Design review of a minibinder for an LTXXQ motif family protein

The target was an LTXXQ motif family protein from Puia, possibly a single domain of it.

Target sequence: MKRSLGFIMFVLGLNLIVHAQAPDTTGQPQKKPSPAKQAAHQLQILQQQLNLSEDQVQQLQVILINRDVALDSIRNNPSSDARTDNRSRRDINRDADQKINALLTDQQKPLYQQWKQQQREKAQEKAMEKRLQATQPQPGS

Starting binder sequence: SLEDMSADELEKLIDEYIKSGFFGDEDKFEKFLDEFDKALDKMKEKGDEDYEKMLDEYNDLNKLEEMSYYGFN

Predicted structure:
């Protein structure tokens, strides 16, 4: 398996789903964006949020593609232990985050931290909404 | 430590941390997940009947943390 060949990672579909019957094999039928497409989307966001130079954009693109290719590899080749995969994903994200911080100027670093904080706040709101739904049973109708 | 908590106590702690915004701190979140993972090892070794339930909670929290890196909602 070549880690640097992201175009091979564009193959969608779990051909190992051996049944085409009515039962859904997942609860989330969604198309996964390719690593390159996902990286490009986040690059566009961060370029705007951080006011990146052209050189910084090129460096960030490499970081995000490498991160997203590595994450995609785990998704396509899960270990037998989901906890191992969770630890690997956290390491991959942390490594990318360190590289992103290293390419930013002192003025840009607070903007990146603010953006990350906003993402964490959105995640907290979503988690709270999910918990509230779990505690409000729906009678009858 | 999380290793010494029952599944009910851990679930209540998670609810409190979500309500208080505890998981909004990146370092605290990562440390909590590391400690939760260690607690799962102990539950699995003991054959704790709540292991699968807590594993589901752990997986949900990992999904929550991952969302903070992508900006997808």
């Amino acid at each position: 398996m070549k880690r640097s060949l992201g175009f091979i990672m564009f193959v969608l579909g779990l051909n190992l789903i051996v049944h085409a019957q009515a039962p859904d094999t997942t609860g989330q039928p969604q198309k996964k964006p390719s690593p390159a497409k996902q990286a490009a989307h986040q690059l566009q966001i961060l370029q705007q949020q951080l006011n990146l130079s052209e050189d910084q954009v090129q460096q960030l693109q490499v970081i995000l593609i490498n991160r997203d290719v590595a994450l995609d590899s785990i998704r396509n080749n899960p270990s037998s232990d989901a906890r191992t995969d969770n630890r690997s994903r956290r390491d991959i994200n942390r490594d990318a985050d360190q590289k992103i911080n290293a390419l930013l100027t002192d003025q840009q670093k607070p903007l990146y931290q603010q953006w990350k904080q906003q993402q964490r706040e959105k995640a907290q709101e979503k988690a709270m909404e999910k918990r509230l739904q779990a505690t409000q049973p729906q009678p009858g109708s | 430590s999380l290793e010494d908590m029952s599944a009910d106590e851990l679930e209540k702690l998670i609810d409190e941390y979500i309500k208080s915004g505890f998981f909004g701190d990146e370092d605290k979140f990562e440390k909590f997940l590391d400690e939760f993972d260690k607690a799962l090892d102990k539950m699995k070794e003991k054959g704790d009947e709540d292991y699968e339930k807590m594993l589901d909670e752990y997986n949900d929290l990992n999904k929550l943390e991952e969302m903070s890196y992508y900006g997808f909602n």

Nothing here was measured experimentally; all structures and effects on binding are computational predictions.

In simulations of the complex, the I18S+N62K candidate was predicted to bind far less favorably than the starting design. Ile18, in the binder's first helix, had rested against the target's Ala127, Met128 and Arg131, and the small, polar serine gave up most of that contact. In the third helix, Lys62 still lay against the target's Asn86 but brought a positive charge close to its Arg90. Either lost packing or repulsion could have been responsible.

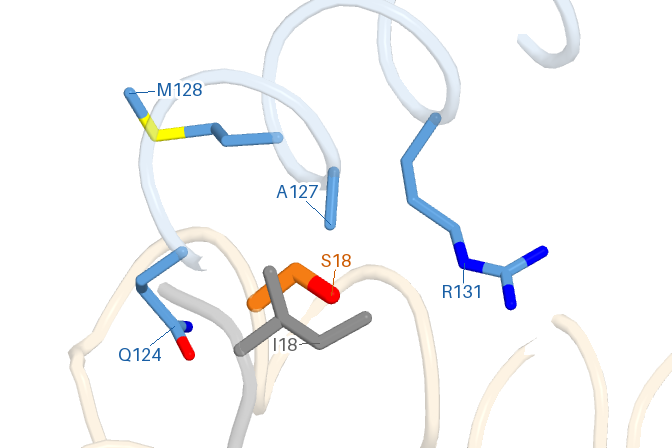
I18S near the target's Gln124, Ala127, Met128 and Arg131, with the old side chain gray, the new one orange and target residues blue. Each close-up shows one of several predicted models, with close polar atoms joined by dashes; only those that persist from model to model count as bonds in the text.

The predicted effect of G24L+Y58F on binding was positive. Gly24, in the loop after the first helix, had offered only a backbone hydrogen bond to the target's Arg120. Leucine kept that bond and added packing against Arg120, Glu121 and Gln124, whose long side chains have carbon stems that can support a nonpolar group. Phe58, in the third helix, met the target's Arg83 and Asn86 as tyrosine had. The two mutations were carried forward together in the best design so far.

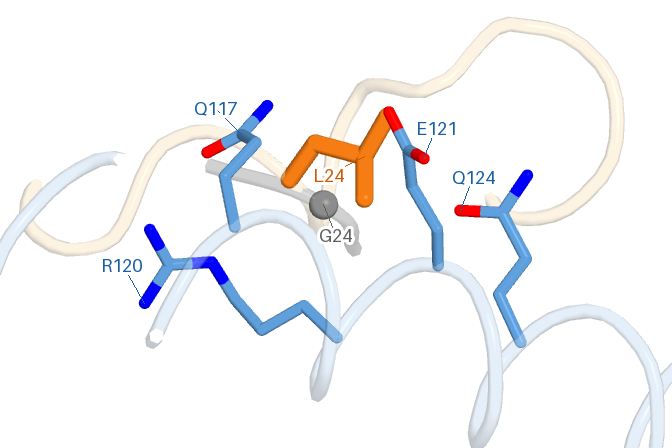
G24L with the target's Gln117, Arg120, Glu121 and Gln124.

L24H+E57D probably impaired binding, according to the predictions. His24 formed a hydrogen bond to the target's Gln124 but lost both the packing and the backbone bond to Arg120. Asp57, in the third helix, preserved the salt bridge to the target's Arg131, which made the loop mutation the likelier cause.

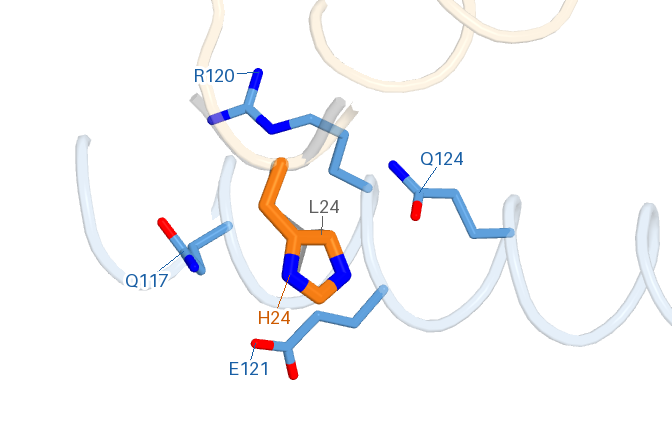
L24H with the target's Gln117, Arg120, Glu121 and Gln124.

The L24K+E26Y+S68P candidate was modelled as binding far less favorably than the best design so far. Lys24 lost hold of the target's Arg120, and Tyr26, in the second helix, replaced a salt bridge to the target's Lys116 with packing. Pro68 lay against the target's Gln119 instead of Arg120. Proline lacks a backbone amide hydrogen and may also have disturbed the third helix.

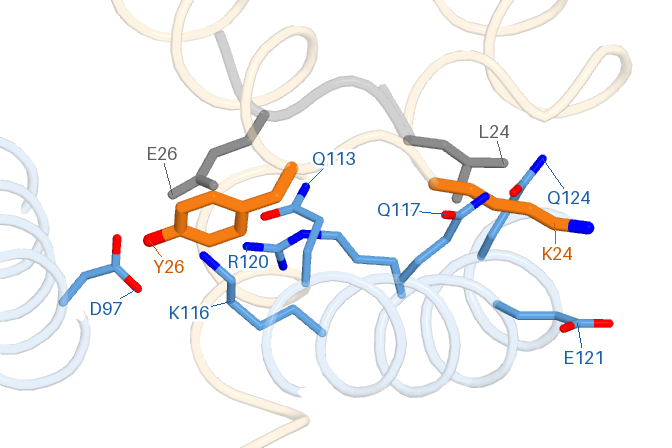
L24K and E26Y with the target's Asp97, Lys116, Arg120, Glu121 and Gln124.

The computed effect of L24K+L40I+Y69F was strongly negative. Lys24 kept the backbone bond to the target's Arg120 but no longer packed against it, while Ile40, in the second helix, still met the target's Arg83. Tyr69, in the third helix, had lain against the target's Asn93 and Asp97 and made a backbone hydrogen bond to Gln42. Phenylalanine only grazed the target, hinting that this polar patch suited a ring with a hydroxyl.

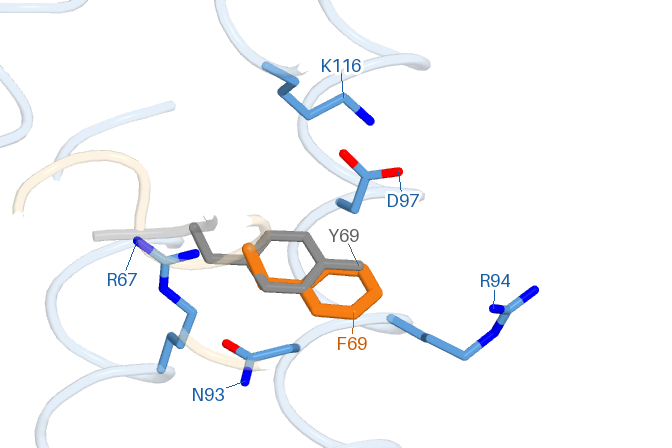
Y69F with the target's Arg67, Asn93, Arg94 and Asp97.

I18S+L33I was predicted to make little difference to binding, and was not kept. Ser18 again surrendered most of the packing on the target's Ala127, Met128 and Arg131, while Ile33, in the second helix, met the target's Arg90 as leucine had. Tolerance of serine here cast suspicion on N62K in the first candidate, although the parent designs differed.

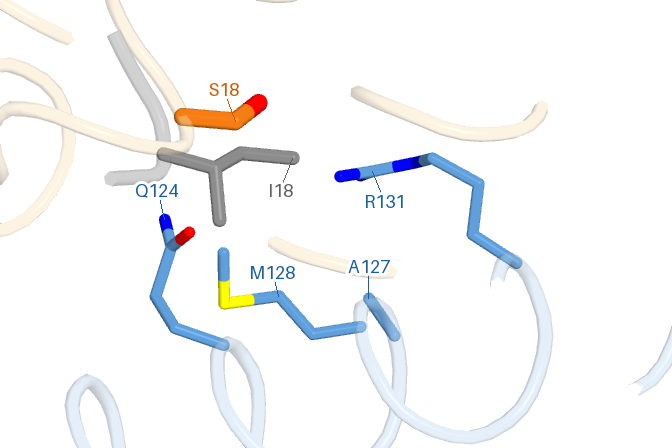
I18S with the target's Gln124, Ala127, Met128 and Arg131.

In simulations, D37V+L40W+N73W was computed to bind far less favorably than the best design so far. Asp37, in the second helix, had formed salt bridges with the target's Arg83 and Arg87, which uncharged valine could not replace. Trp40 still lay against Arg83, but the binder's Tyr51 and Leu55 lost contact with that arginine. At the binder's C-terminus, Trp73 only brushed the target's Gln38. Disruption around Arg83 was the most plausible explanation.

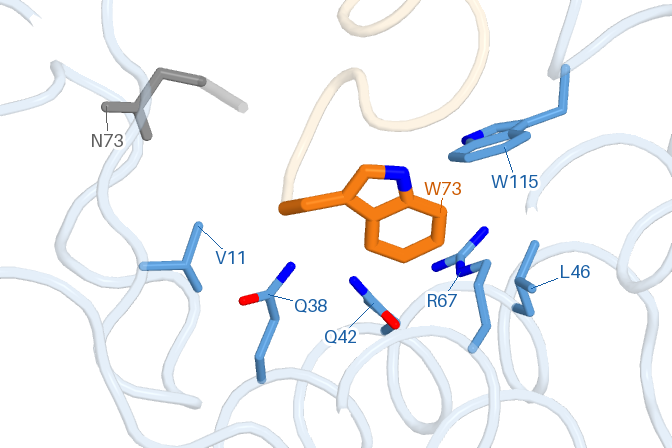
N73W with the target's Gln38, Gln42, Arg67 and Trp115, the old binder laid onto the new pose.

The expected effect of K19L+D60E+E66I on binding was negative. Leu19, in the first helix, rested on the target's Met128 as lysine had. In the third helix, the longer Glu60 gained a salt bridge to the target's Lys130, while Ile66 reduced a salt bridge with the target's Arg89 to simple packing. The new ion pair may have been worth less than the old one.

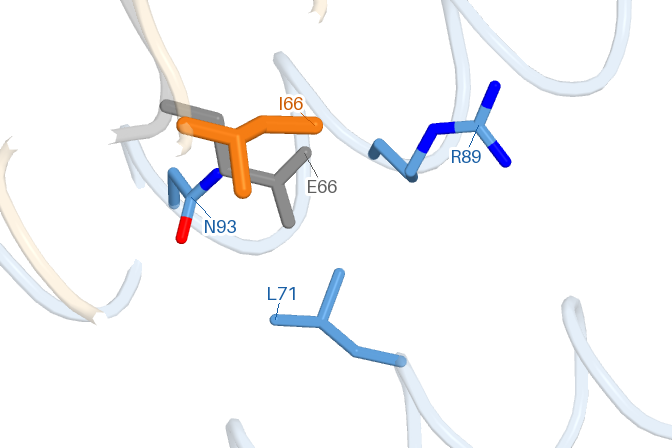
E66I with the target's Leu71, Arg89 and Asn93.

L33W+S68W probably weakened binding, judging by the models. Trp33 spread across the target's Asn86, Arg87 and Arg90, and Trp68 met the target's Arg120 as serine had. Elsewhere, the binder's Tyr51 and Phe58 lost contact with the target's Arg83, suggesting that the bulky rings displaced useful interactions.

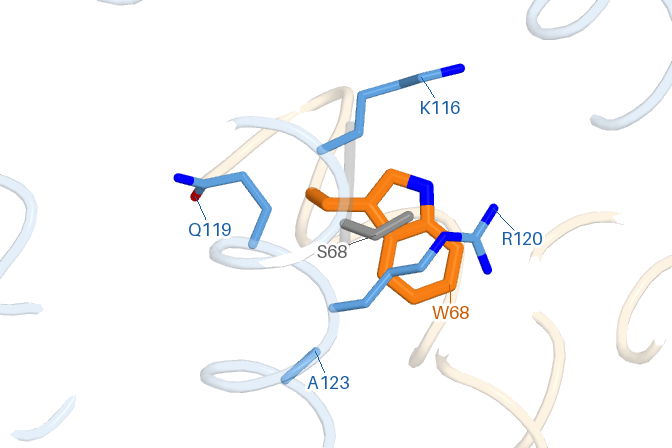
S68W with the target's Lys116, Gln119, Arg120 and Ala123.

The M67W+Y69E candidate was predicted to bind less favorably than the best design so far, and the binder shifted on the target. Trp67, in the third helix, reached the target's Lys126 as well as Ala123. Glu69 stayed against the target's Asn93 but lost the packing on Asp97 and the backbone bond to Gln42. An acid may have been a poor neighbor for Asp97, though the shift made the cause hard to assign.

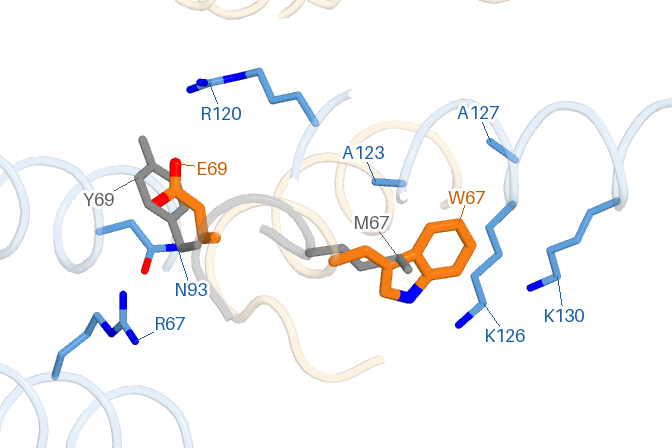
M67W and Y69E with the target's Arg67, Asn93, Ala123 and Lys126.

The modelled effect of E26Y+G71Y was negative. Tyr26 rested on the target's Arg120, removing an acid from near its Asp97 but also the salt bridge to its Lys116. Tyr71, in the C-terminal tail, found no stable contact where glycine had skimmed the target's Trp115 and Gln119. The rings apparently offered too little in return for the lost ion pair.

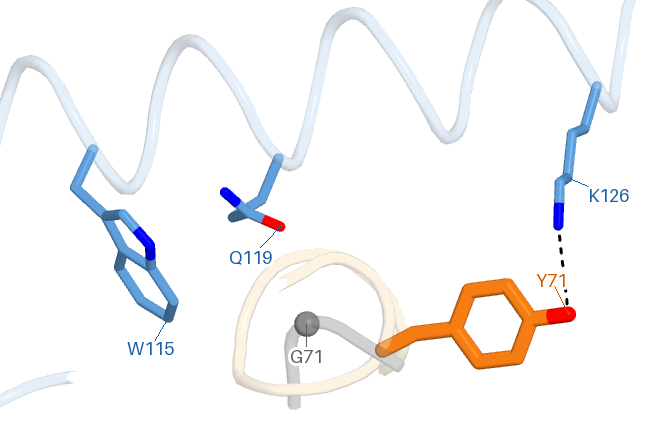
G71Y with the target's Trp115, Gln119 and Lys126.

L24K+F58Y+L64I was predicted to impair binding. Lys24 retained the backbone bond to the target's Arg120 but packed only against Glu121. Tyr58 made the same contacts as phenylalanine, and Ile64, in the third helix, stayed on the target's Ala123 while trading Gln124 for Ala127. Lysine again covered less than leucine, perhaps because its charge was unwelcome beside Arg120.

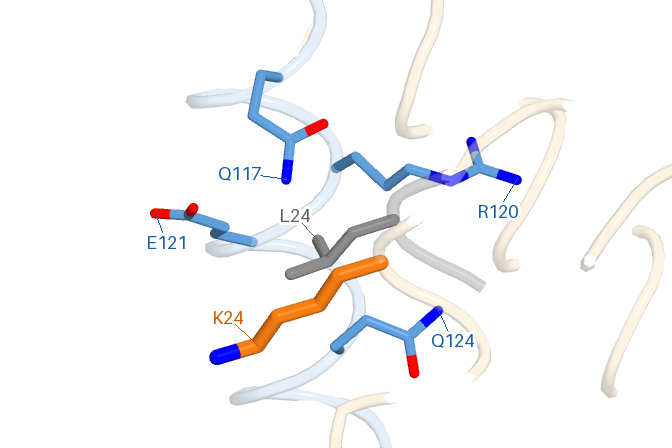
L24K with the target's Gln117, Arg120, Glu121 and Gln124.

I18F+K19V+Y70L was modelled as binding about as favorably as the best design so far, which stayed in place. Phe18 extended the packing at that position to the target's Gln124, while Val19 largely withdrew from its Met128. At the end of the third helix, Leu70 met the target's Gln42 and Trp115 instead of Arg67 and Leu71, and the binder's Tyr69 lost its bond to Gln42. Gains and losses may have cancelled.

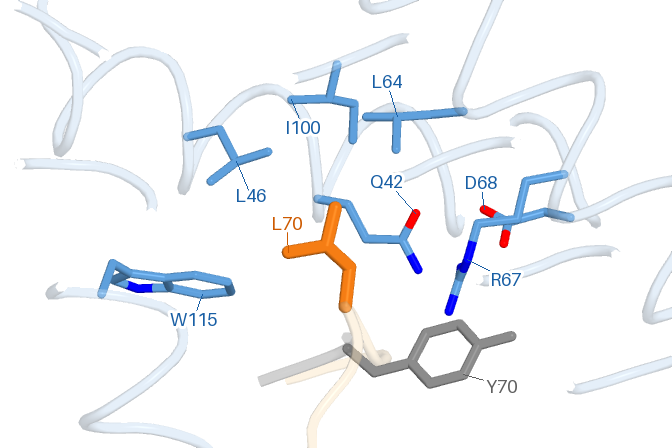
Y70L with the target's Gln42, Leu46, Arg67 and Trp115.

The computed effect of G21S+E30W+S68T was positive. Ser21, in the first loop, made no lasting contact, but nearby Ser20 and Phe23 gained backbone hydrogen bonds to the target's Gln124 and Arg120, respectively, while Leu24 lost its own. In the second helix, Trp30 packed against the target's Arg94, giving up a salt bridge to it and a backbone bond to Arg90. Thr68 lay against the target's Gln119 and Arg120 and hydrogen-bonded to the latter, as befits a side chain with both a methyl and a hydroxyl. No mutation could be credited alone, and all three entered the best design so far.

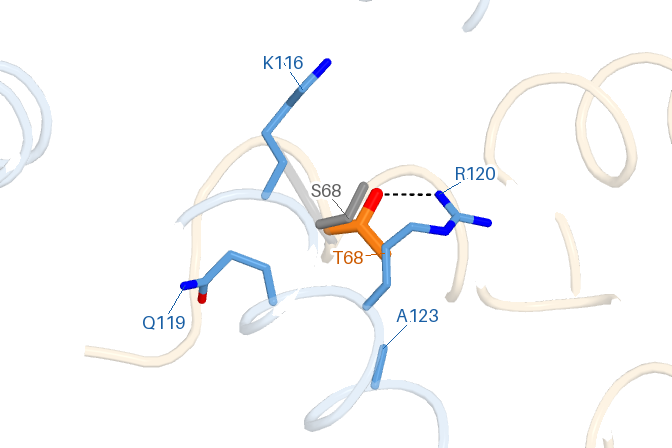
S68T with the target's Lys116, Gln119, Arg120 and Ala123.

E26K+E65K+G71F was expected to impair binding severely, and no reliable pose emerged. Glu26 had formed salt bridges with the target's Arg94 and Lys116, and Glu65, in the third helix, with its Arg120. Reversing both charges against so basic a surface probably turned attraction into repulsion. The part played by Phe71 could not be judged.

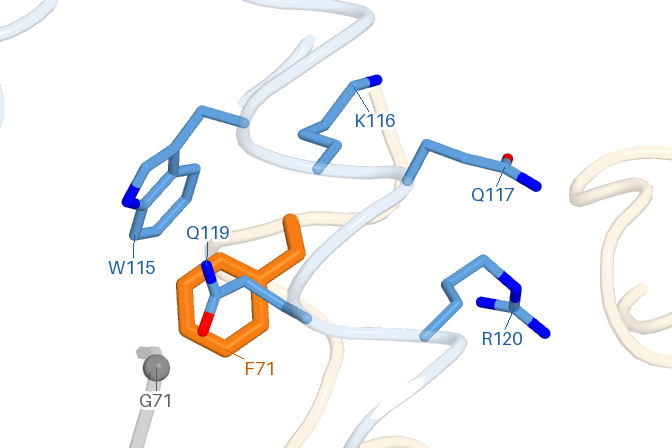
G71F with the target's Trp115, Lys116, Gln119 and Arg120, the variant laid onto the earlier design's pose.

In simulations, the F58Y+F72Y candidate was predicted to bind about as favorably as the best design so far, and it was not adopted. Tyr58 kept its packing on the target's Arg83 and Asn86 and added a hydrogen bond to Arg90, while Tyr72, in the tail, reached the target's Lys126. These new contacts did not explain the unchanged outcome. The tolerance of either ring at position 58 hinted that G24L had driven the earlier gain.

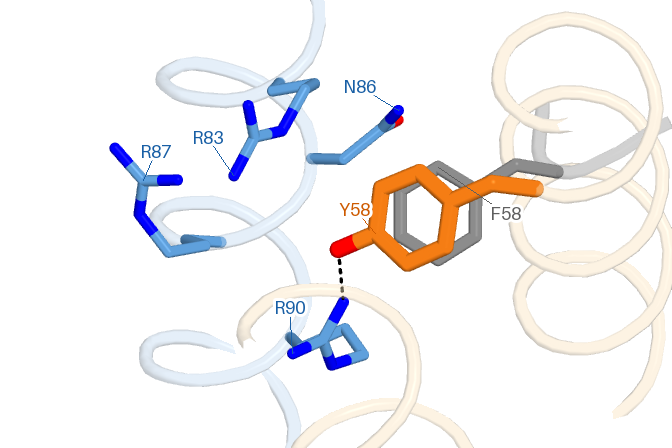
F58Y with the target's Arg83, Asn86, Arg87 and Arg90.

The predicted effect of I18F+M67A was negative. Phe18 broadened contact to cover the target's Gln124, Ala127, Met128 and Arg131. However, the short Ala67 lost methionine's packing on the target's Lys126, and the binder's Phe23 came away from the target's Arg120 and Ala123. Since Phe18 had been tolerated before, M67A was the likelier cause.

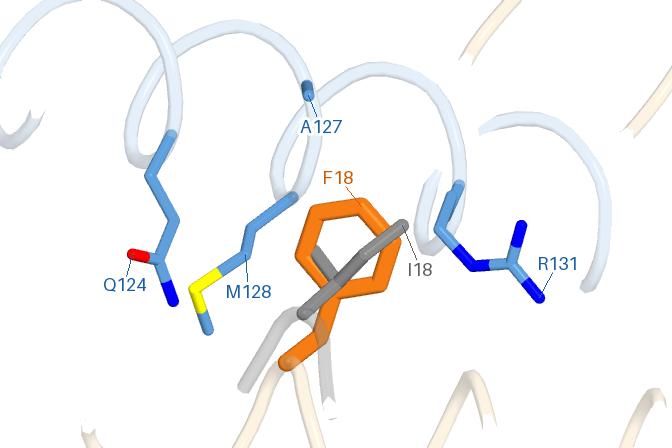
I18F with the target's Gln124, Ala127, Met128 and Arg131.

D15F+L24A+Y70Q probably impaired binding, according to the models. Phe15, in the first helix, gained packing on the target's Met128. Ala24 met the target's Gln117 in place of Arg120, Glu121 and Gln124, and Gln70 made only glancing contacts where tyrosine had rested on the target's Gln38 and Arg67. The smaller side chains seemed to lose more than Phe15 supplied.

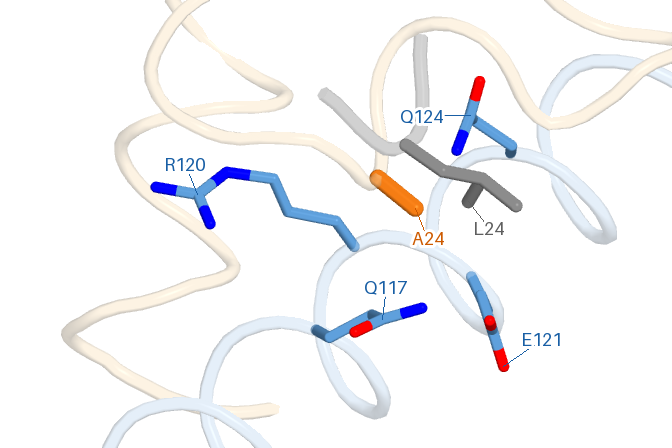
L24A with the target's Gln117, Arg120, Glu121 and Gln124.

The best design overall carried G21S+G24L+E30W+Y58F+S68T. It was predicted to bind far more favorably than the starting design, with a confidently modelled interface.

Final binder sequence: SLEDMSADELEKLIDEYIKSSFFLDEDKFWKFLDEFDKALDKMKEKGDEDYEKMLDEFNDLNKLEEMTYYGFN

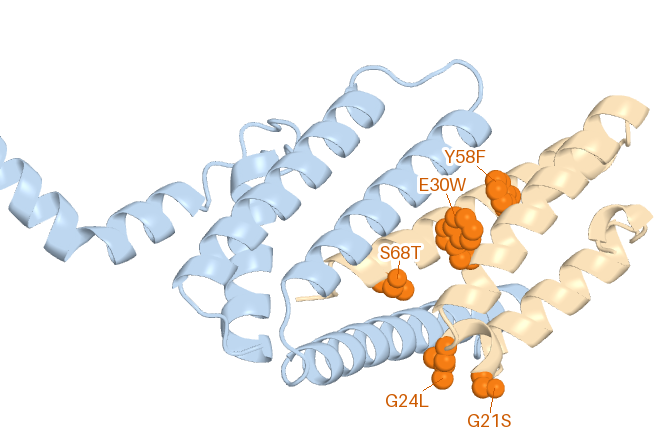
The whole final complex, with the target pale blue, the binder pale orange and side chains that differ from the start as orange spheres.

The predictions favored a binder that met this target's many basic residues with both acids and close packing, although mutations always came in groups, so single-position preferences remained inferences. Binder Glu26 paired with target Arg94 and Lys116, Asp37 with Arg83 and Arg87, Asp41 with Arg83, Glu57 with Arg131, Glu65 with Arg120 and Glu66 with Arg89. Around the target's Arg120, the favored binder residues were Phe23, a nonpolar Leu24 and a small, hydroxyl-bearing Thr68. Elsewhere the models favored binder Trp30 against target Arg94, either phenylalanine or tyrosine at 58 against Arg83 and Asn86, Met67 against Lys126, and Tyr69 against Asn93. Binder position 18 appeared comparatively forgiving.

The predictions argued against placing lysine at binder positions 24, 26, 62 or 65, removing the acids at 26, 37 or 66, and replacing Leu24 or Tyr69 with any of the residues tried. Tryptophan at 33, 40, 67 or 68 and proline at 68 also appeared only in candidates with weaker predicted binding, and new aromatic rings in the binder's tail showed no computed benefit.